Mutating an antibody Fv against a Mannheimia PTS glucose-like IIB component

Target, the glucose-like IIB component of a Mannheimia PTS system, possibly a single domain of it: MFFTKHQVKQGGATHPLTKKENSMSNSLTDKALVVIAALGGKENIVDVYSCITRLRVEVKNTQIVEWDKIKSVGALGVVTSGSVIQSIFGSEAEHYRDEIKRILNI

Starting Fv, with heavy chain (HC) and light chain (LC) each numbered sequentially: VH: QVQLVESGGGLVKPGGSLRLSCAASGFTFESYPMTWIRQAPGQGLEWVSYITGNTGYPYYADSVKGRFTISRDNAKNSLFLQMNSLRVEDTAVYYCARYTFSKGSYVWGQGTTVTVSS VL: DIQMTQSPSSLSASVGDRVTITCRASQSIVFFLNWYQQKPGKAPKLLIYATDNLESGVPSRFSGSGSGTDFTLTISSLQPEDFATYYCQQGLFIYGTTFGQGTRLEIK

Co-folded model of the target and the binder:
Amino acid sequence: MFFTKHQVKQGGATHPLTKKENSMSNSLTDKALVVIAALGGKENIVDVYSCITRLRVEVKNTQIVEWDKIKSVGALGVVTSGSVIQSIFGSEAEHYRDEIKRILNI
Amino acid sequence: QVQLVESGGGLVKPGGSLRLSCAASGFTFESYPMTWIRQAPGQGLEWVSYITGNTGYPYYADSVKGRFTISRDNAKNSLFLQMNSLRVEDTAVYYCARYTFSKGSYVWGQGTTVTVSS
Amino acid sequence: DIQMTQSPSSLSASVGDRVTITCRASQSIVFFLNWYQQKPGKAPKLLIYATDNLESGVPSRFSGSGSGTDFTLTISSLQPEDFATYYCQQGLFIYGTTFGQGTRLEIK
Repeated sequence: MFFTKHQVKQGGATHPLTKKENSMSNSLTDKALVVIAALGGKENIVDVYSCITRLRVEVKNTQIVEWDKIKSVGALGVVTSGSVIQSIFGSEAEHYRDEIKRILNI
Repeated sequence: QVQLVESGGGLVKPGGSLRLSCAASGFTFESYPMTWIRQAPGQGLEWVSYITGNTGYPYYADSVKGRFTISRDNAKNSLFLQMNSLRVEDTAVYYCARYTFSKGSYVWGQGTTVTVSS
Repeated sequence: DIQMTQSPSSLSASVGDRVTITCRASQSIVFFLNWYQQKPGKAPKLLIYATDNLESGVPSRFSGSGSGTDFTLTISSLQPEDFATYYCQQGLFIYGTTFGQGTRLEIK
């Protein structure tokens, strides 16, 4: 595990949400709520599924998606394929899929 | 240091139009969503409109949808609000605000006053 | 939209008092709750972001706490310059951002 002190990096971008994320790092529900909000909320979400390393969410409008907010909870990257937002969560992707579906009751 | 300077406010009759401008400096303008927030006399803060950075996608509060148009010129570090069909209830101080993703918060300009009165 | 309800609407207190202002969201905003101070004729000033992080230059007598739907701003020892109106703001959803109705803090 890589540990980095926030205030020792002069030019590095340690995201302020990274600090807050770490204090809440074990709460998948909180992180999933952030992802739902960043995807434009329940009304923008059409379908939720996953592949090996990616959470895949079909949305109605890709232009309202807040990619930096998704990265703030630990996504390594976010890419778009048509109307599908792919958030790279690694092995946690399936857990995000399940939790988002539970929260949205789908 | 971040600076946001609004202009274009004034007195206008109901049904009239005004165009607000906001000059931005001290940050990479095109990287940030920009927002208009207003405050009627003696009242609280009300979000009016938001426009995304590089994509320029606009969003509006229901109270202004169809009457107001937000736009930005990233080459000139400028944000605009075209206000048409103005109503007395649009009377407010209008703030230009930068949304900061990492905080979910705003950096504010000084405001420009719009008065809609017959 | 997420409704933000502040309590109290106004408050009178003396210099040196401990002051507490509360904010309730109509649904969970996780920790994305910000506090602003506004003085007459001036734009709002960010005090606290993400529940409990002090903005640079904000005195340490200001603190925030809470999670989910219930949040608190505390001023541990009120100073004369703290006379202002205070607003909470949900920062979870960028479009449709909502503010509390404000709490006017009067000295004495």

All structures here are computed, so every effect on binding is a prediction rather than a measurement.

Candidate 1 combines LC F31D, L92S and F93I. Phe31 lies against target Leu17 and Lys20, Leu92 and Phe93 both rest on target Ala37, and the Leu92 backbone hydrogen-bonds to target Lys69. Predicted affinity decreases, and no reliable pose emerges. Removing so much nonpolar surface may be the cause, though no single mutation can be blamed.

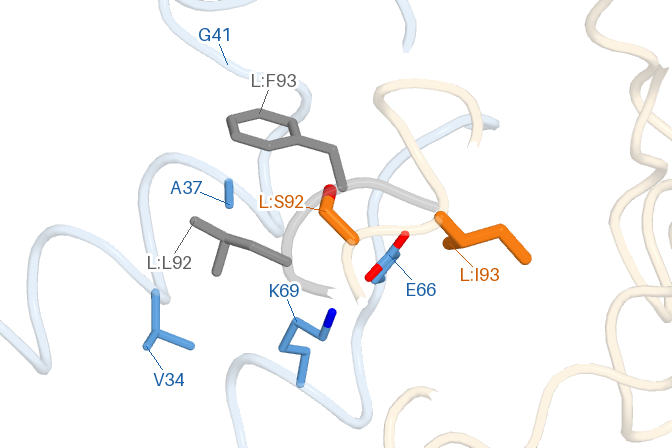
LC L92S and F93I near target Val34, Ala37 and Lys69, with old side chains gray, new ones orange and target residues blue. In every panel, a dashed line is a polar contact in that particular model; a bond that most other predictions lack is treated as absent in the text.

Candidate 2 is LC V30I, in CDR-L1, where valine sits against target Asp30 and Leu33. It is expected to be a weaker binder. The complex is too uncertain to assign contacts, so a lack of room for the extra carbon is only a guess.

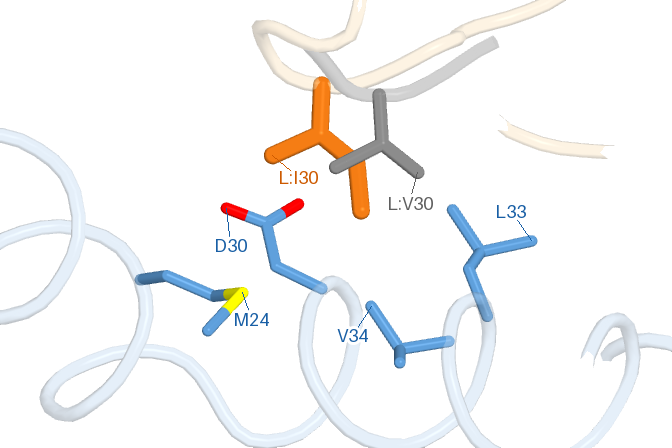
LC V30I beside target Asp30, Leu33 and Val34.

Candidate 3, LC F32R, replaces a CDR-L1 ring that contacts target Leu17 and Val34. Predicted binding is weaker, again without a dependable pose. Arginine probably suits these nonpolar partners poorly, and it may also be repelled by nearby target Lys69.

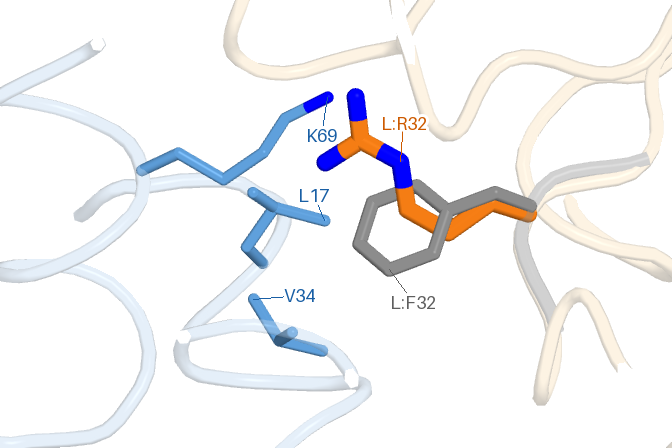
LC F32R with target Leu17, Val34 and Lys69.

Candidate 4 pairs HC T52Y with LC F32N and Y49F. Thr52 grazes target Gln63, Phe32 covers target Leu17 and Val34, and framework Tyr49 brushes target Pro16. The modelled interface deteriorates and its geometry becomes uncertain. Polar asparagine on the nonpolar patch is one possible cause, and extra bulk at HC 52 is another.

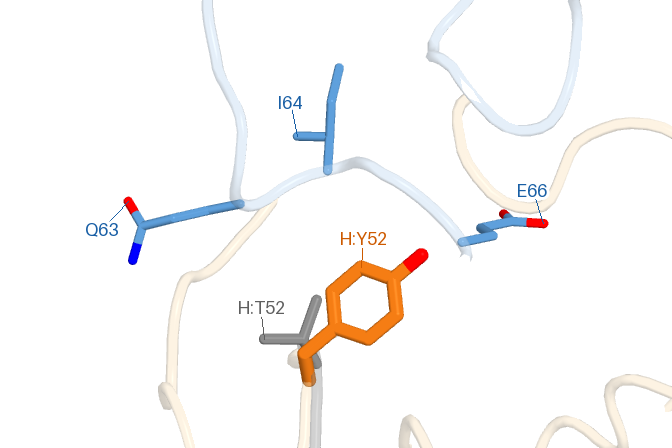
HC T52Y near target Gln63, Ile64 and Glu66.

Candidate 5 is HC G104S, at a CDR-H3 glycine with no stable target contact. Predicted affinity increases sharply. Ser104 only grazes target Lys69, but the pose shifts and HC Tyr99 gains a hydrogen bond to target Glu66. The benefit is probably indirect: serine allows fewer backbone conformations than glycine and may steady the loop. This becomes the baseline.

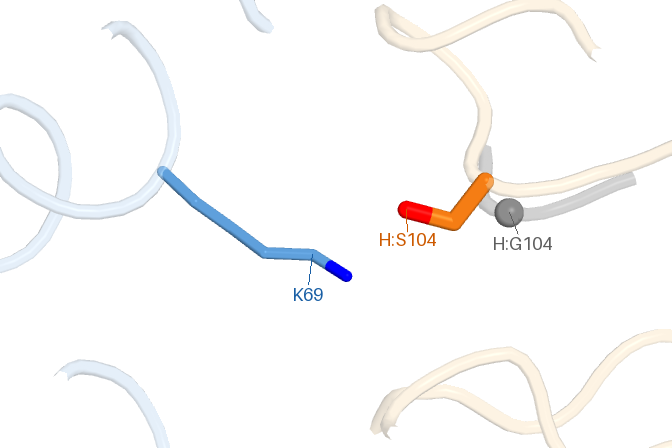
HC G104S next to target Lys69.

Candidate 6 makes LC Y95F in CDR-L3. The tyrosine, which hydrogen-bonded to the target Gly40 backbone at the start, now just skims target Ile64. The modelled interface improves. Phe95 settles against Ile64, while HC Thr52 gains contact with target Gln63 and LC Leu92 with target Leu33. Shedding a hydroxyl that no longer has a partner likely lets the ring sit closer. The baseline now carries G104S and Y95F.

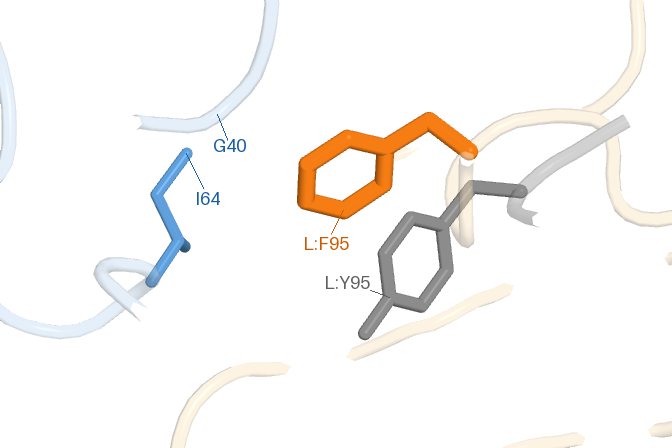
LC Y95F with target Gly40 and Ile64.

Candidate 7 brings together HC P33Y, HC Y57E and LC I94Y. Pro33 has no persistent contact, Tyr57 lightly touches target Asn61, and Ile94 leans on target Glu66. Predicted binding is much weaker, and the Fv cannot be placed with confidence. The two new rings may crowd the site, but there are no contacts to confirm it.

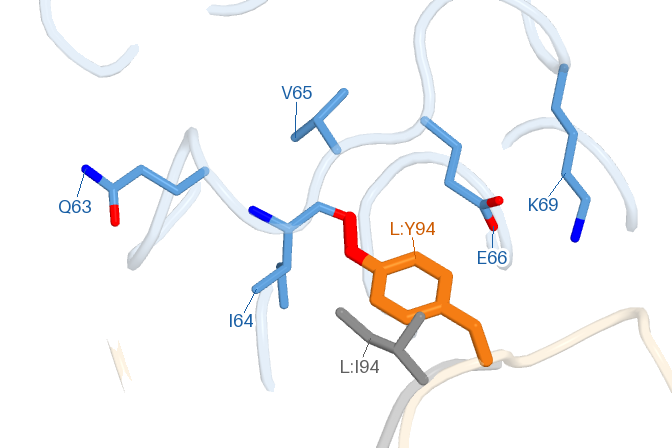
LC I94Y near target Ile64, Glu66 and Lys69.

Candidate 8 contains HC Y32F, HC T52I and LC F95S. Tyr32 makes no regular contact, Thr52 meets target Gln63, and Phe95 covers target Ile64. Predicted affinity decreases steeply. HC Phe32 stays out of contact and Ile52 reaches both Gln63 and Ile64, but Ser95 loses touch with the target. Serine is probably too short to replace the ring, although its effect is not isolated.

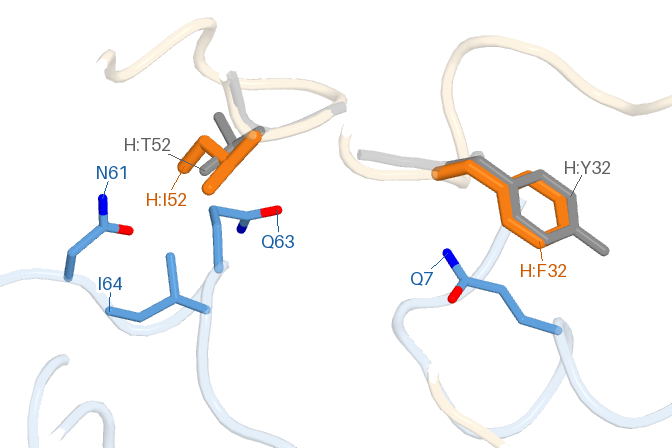
HC T52I and Y32F with target Asn61, Gln63 and Ile64.

Candidate 9 is HC S102L, at a CDR-H3 serine in marginal contact with target Asp68. The modelled interface deteriorates. Leu102 lies against target His15 and Asp68, while HC Thr52 loses target Gln63. A purely nonpolar side chain may be a poor neighbour for the carboxylate, and the added contact does not compensate.

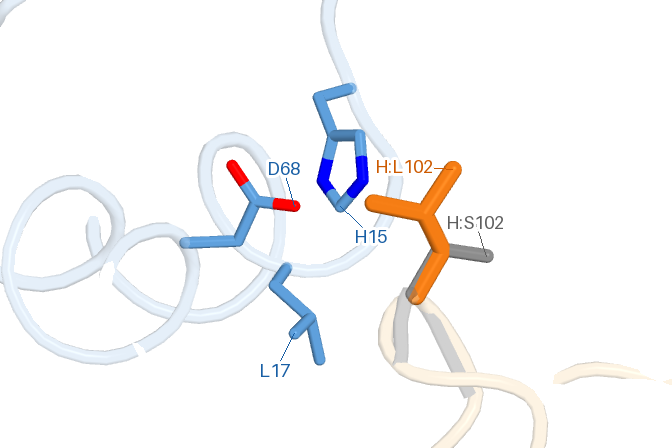
HC S102L beside target His15, Leu17 and Asp68.

Candidate 10 introduces HC Y57L, Y59R and S104M. Tyr57 skims target Asn61, Tyr59 rests on target Ile64, and Ser104 brushes target Glu66 and Lys69. It is expected to be a far weaker binder, and no credible pose is found. Losing the ring on Ile64 could matter, as could fitting a long methionine where a small residue sat.

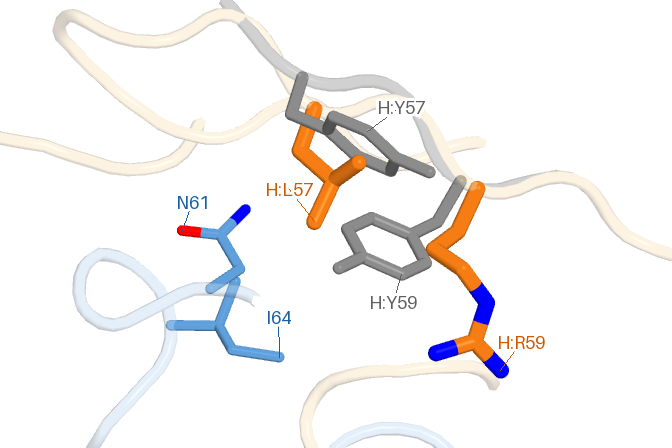
HC Y59R and Y57L with target Asn61 and Ile64.

Candidate 11 combines HC F101R, HC S102E and LC D52S. Phe101 contacts target Glu66 and Ser102 grazes target Asp68, while Asp52 has lost its initial salt bridge to target Lys20 and has no steady partner. Predicted affinity increases. Arg101 lightly touches target Gln63, Val65, Glu66 and Asp68, Ser52 remains free, and Glu102 sits near the like charge of Asp68. The contacts explain little, though arginine's positive charge may complement this acidic stretch. All three mutations enter the baseline, with no individual credit.

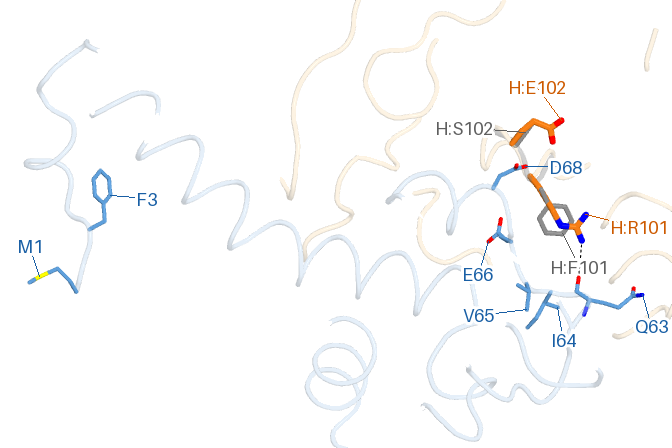
HC F101R and S102E among target Gln63, Val65, Glu66 and Asp68.

Candidate 12 carries HC T55Q, HC Y99K and LC G91D. Thr55 hydrogen-bonds to and lies against target Gln63, Tyr99 does the same with target Glu66, and the Gly91 backbone bonds to target Lys69. Predicted binding is considerably weaker. Gln55 and Asp91 keep their hydrogen bonds, but Lys99 hardly reaches Glu66. Opposite charge alone seems not to replace a well-placed tyrosine, though the other mutations may contribute.

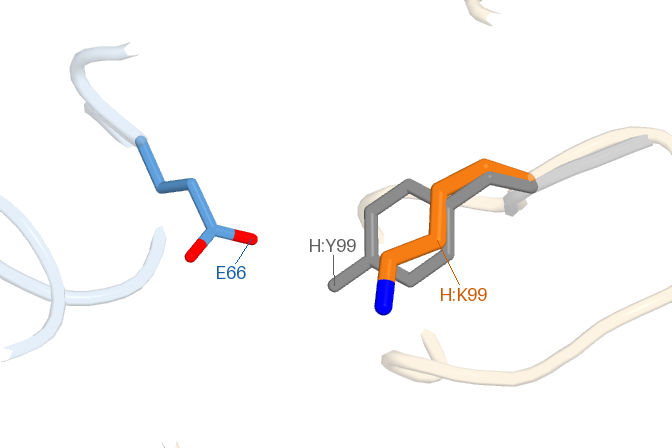
HC Y99K with target Glu66.

Candidate 13 has LC F32Y, G91R and L92F. Phe32 now contacts target Val34 and Lys69, Leu92 spans target Leu33, Val34 and Ala37, and the backbones of Gly91 and Leu92 bond to Lys69. The modelled interface deteriorates badly. These contacts survive, and Arg91 adds a salt bridge to target Glu66 while coming close to positive Lys69. The pose shifts, LC Phe93 reaches target Gly41, and HC Tyr99 stops packing against Glu66. Added bulk and charge repulsion may outweigh the salt bridge.

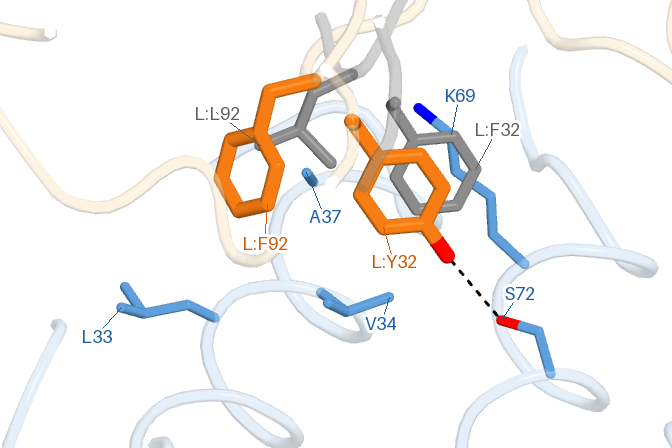
LC L92F and F32Y against target Leu33, Val34, Ala37 and Lys69.

Candidate 14 joins HC Y99L to LC S28L and F32H. Tyr99 holds target Glu66, Ser28 brushes target Asp30 and Leu33, and Phe32 lies on target Val34 and Lys69. A large decrease in predicted affinity follows, with no trustworthy pose. Leucine cannot make the hydrogen bond of Tyr99 and histidine is more polar than phenylalanine, so either could be responsible.

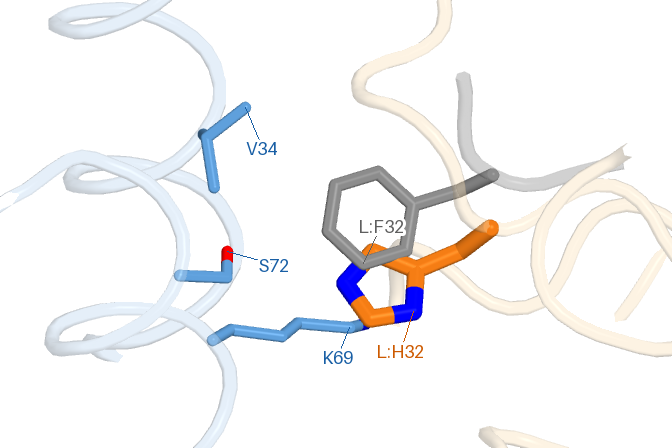
LC F32H near target Val34, Lys69 and Ser72.

Candidate 15 consists of HC E102H, LC F32L and LC F95R. Glu102 is near target Asp68, Phe32 contacts target Val34 and Lys69, and Phe95 covers target Ile64. Predicted binding is essentially unchanged, and the baseline stays. His102 rests on Asp68 without the like charge, Leu32 keeps both partners, and Arg95 lies along Ile64 while hydrogen-bonding to the target Gly40 backbone. In a shifted pose, HC Arg101 gains packing on Asp68 and LC Phe31 on target Val73, while HC Thr55 loses packing on target Gln63 and LC Leu92 on target Leu33. Gains and losses may simply cancel.

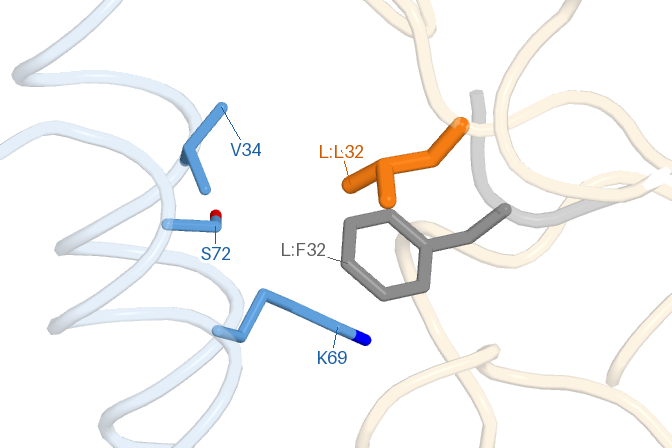
LC F32L with target Val34, Lys69 and Ser72.

Candidate 16 is LC I94P, at the CDR-L3 residue that leans on target Glu66. It is expected to be a weaker binder. Pro94 keeps that contact and LC Phe95 reaches target Gly40, but the pose moves, costing HC Tyr59 its hydrogen bond to target Asn61 and LC Leu92 its contact with target Leu33. Proline's constrained backbone probably reshapes the loop.

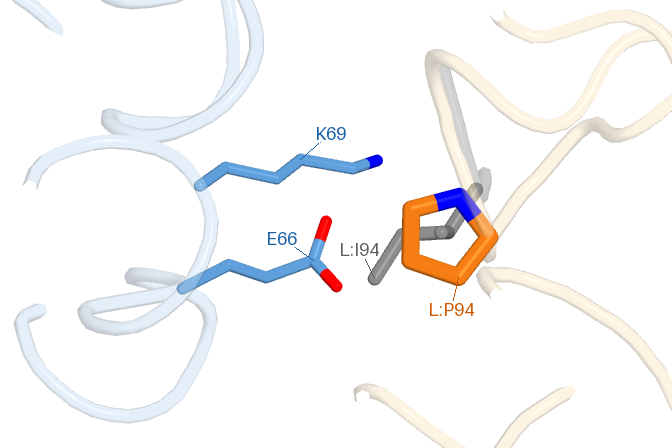
LC I94P beside target Glu66 and Lys69.

Candidate 17, HC R101Y, replaces the arginine that skims target Gln63, Val65, Glu66 and Asp68. Predicted affinity decreases greatly. Tyr101 lies against Glu66, the pose shifts, and HC Thr52 loses Gln63. This single mutation shows that Arg101 matters in the baseline despite its light contacts, plausibly by attracting the acidic patch and offsetting neighbouring HC Glu102.

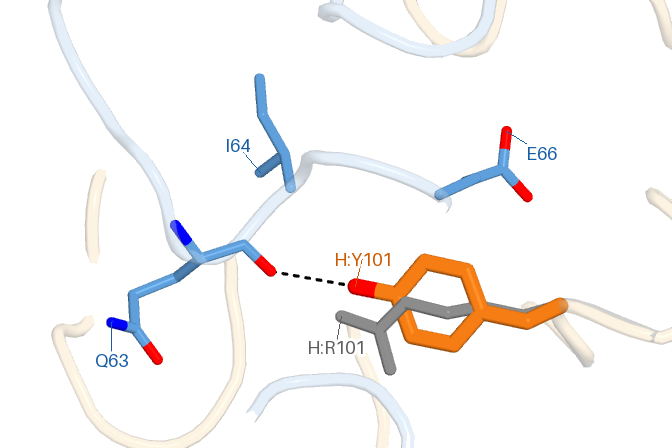
HC R101Y with target Gln63, Ile64 and Glu66.

Candidate 18 combines HC R101N with LC L92W and I94H. Arg101 lies near target Glu66 and Asp68, Leu92 covers target Leu33, Val34 and Ala37 and bonds to target Lys69, and Ile94 touches Glu66. Predicted binding is far weaker. Asn101 contacts Asp68, Trp92 keeps the leucine's partners and His94 adds a hydrogen bond to Glu66, yet HC Tyr59 loses its bond to target Asn61. Removal of the positive charge is again a suspect, though it is not separated from the other changes.

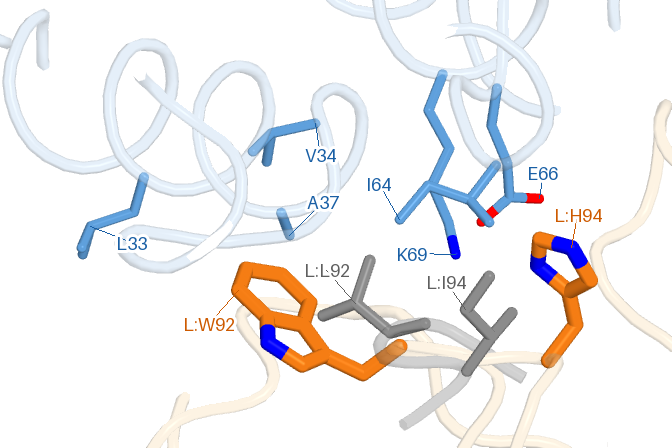
LC L92W and I94H near target Leu33, Val34, Ala37, Glu66 and Lys69.

The best design is candidate 11, with HC F101R, S102E and G104S and LC D52S and Y95F. Its interface is confidently modelled, and its predicted binding is much stronger than that of the starting Fv.

Final sequences: VH: QVQLVESGGGLVKPGGSLRLSCAASGFTFESYPMTWIRQAPGQGLEWVSYITGNTGYPYYADSVKGRFTISRDNAKNSLFLQMNSLRVEDTAVYYCARYTREKSSYVWGQGTTVTVSS VL: DIQMTQSPSSLSASVGDRVTITCRASQSIVFFLNWYQQKPGKAPKLLIYATSNLESGVPSRFSGSGSGTDFTLTISSLQPEDFATYYCQQGLFIFGTTFGQGTRLEIK

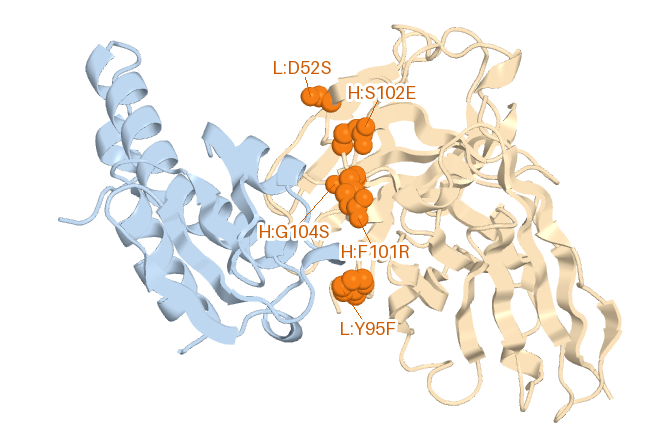
The whole final complex, with the target pale blue, the binder pale orange and side chains that differ from the start as orange spheres.

On the target's helical Leu33, Val34 and Ala37, the predictions favor nonpolar side chains, supplied by LC Val30, Phe32, Leu92 and Phe93. Target Lys69 is held by the backbones of LC Gly91 and Leu92. Target Ile64 favors side chains long enough to cover it, here LC Phe95 and HC Tyr59, while target Asn61 and Gln63 take hydrogen bonds from HC Tyr59 and Thr55, with HC Thr52 packed alongside.

Around target Glu66 and Asp68, the predictions favor a hydrogen-bonding tyrosine at HC 99, a positive arginine at HC 101 and isoleucine at LC 94, supported by a small serine at HC 104. HC Glu102 is carried along without evidence that it helps by itself.

Individually, the predictions disfavor isoleucine at LC 30, arginine at LC 32, proline at LC 94, tyrosine at HC 101 and leucine at HC 102. They also argue against accepting a new salt bridge or hydrogen bond when it comes with the loss of established contacts elsewhere.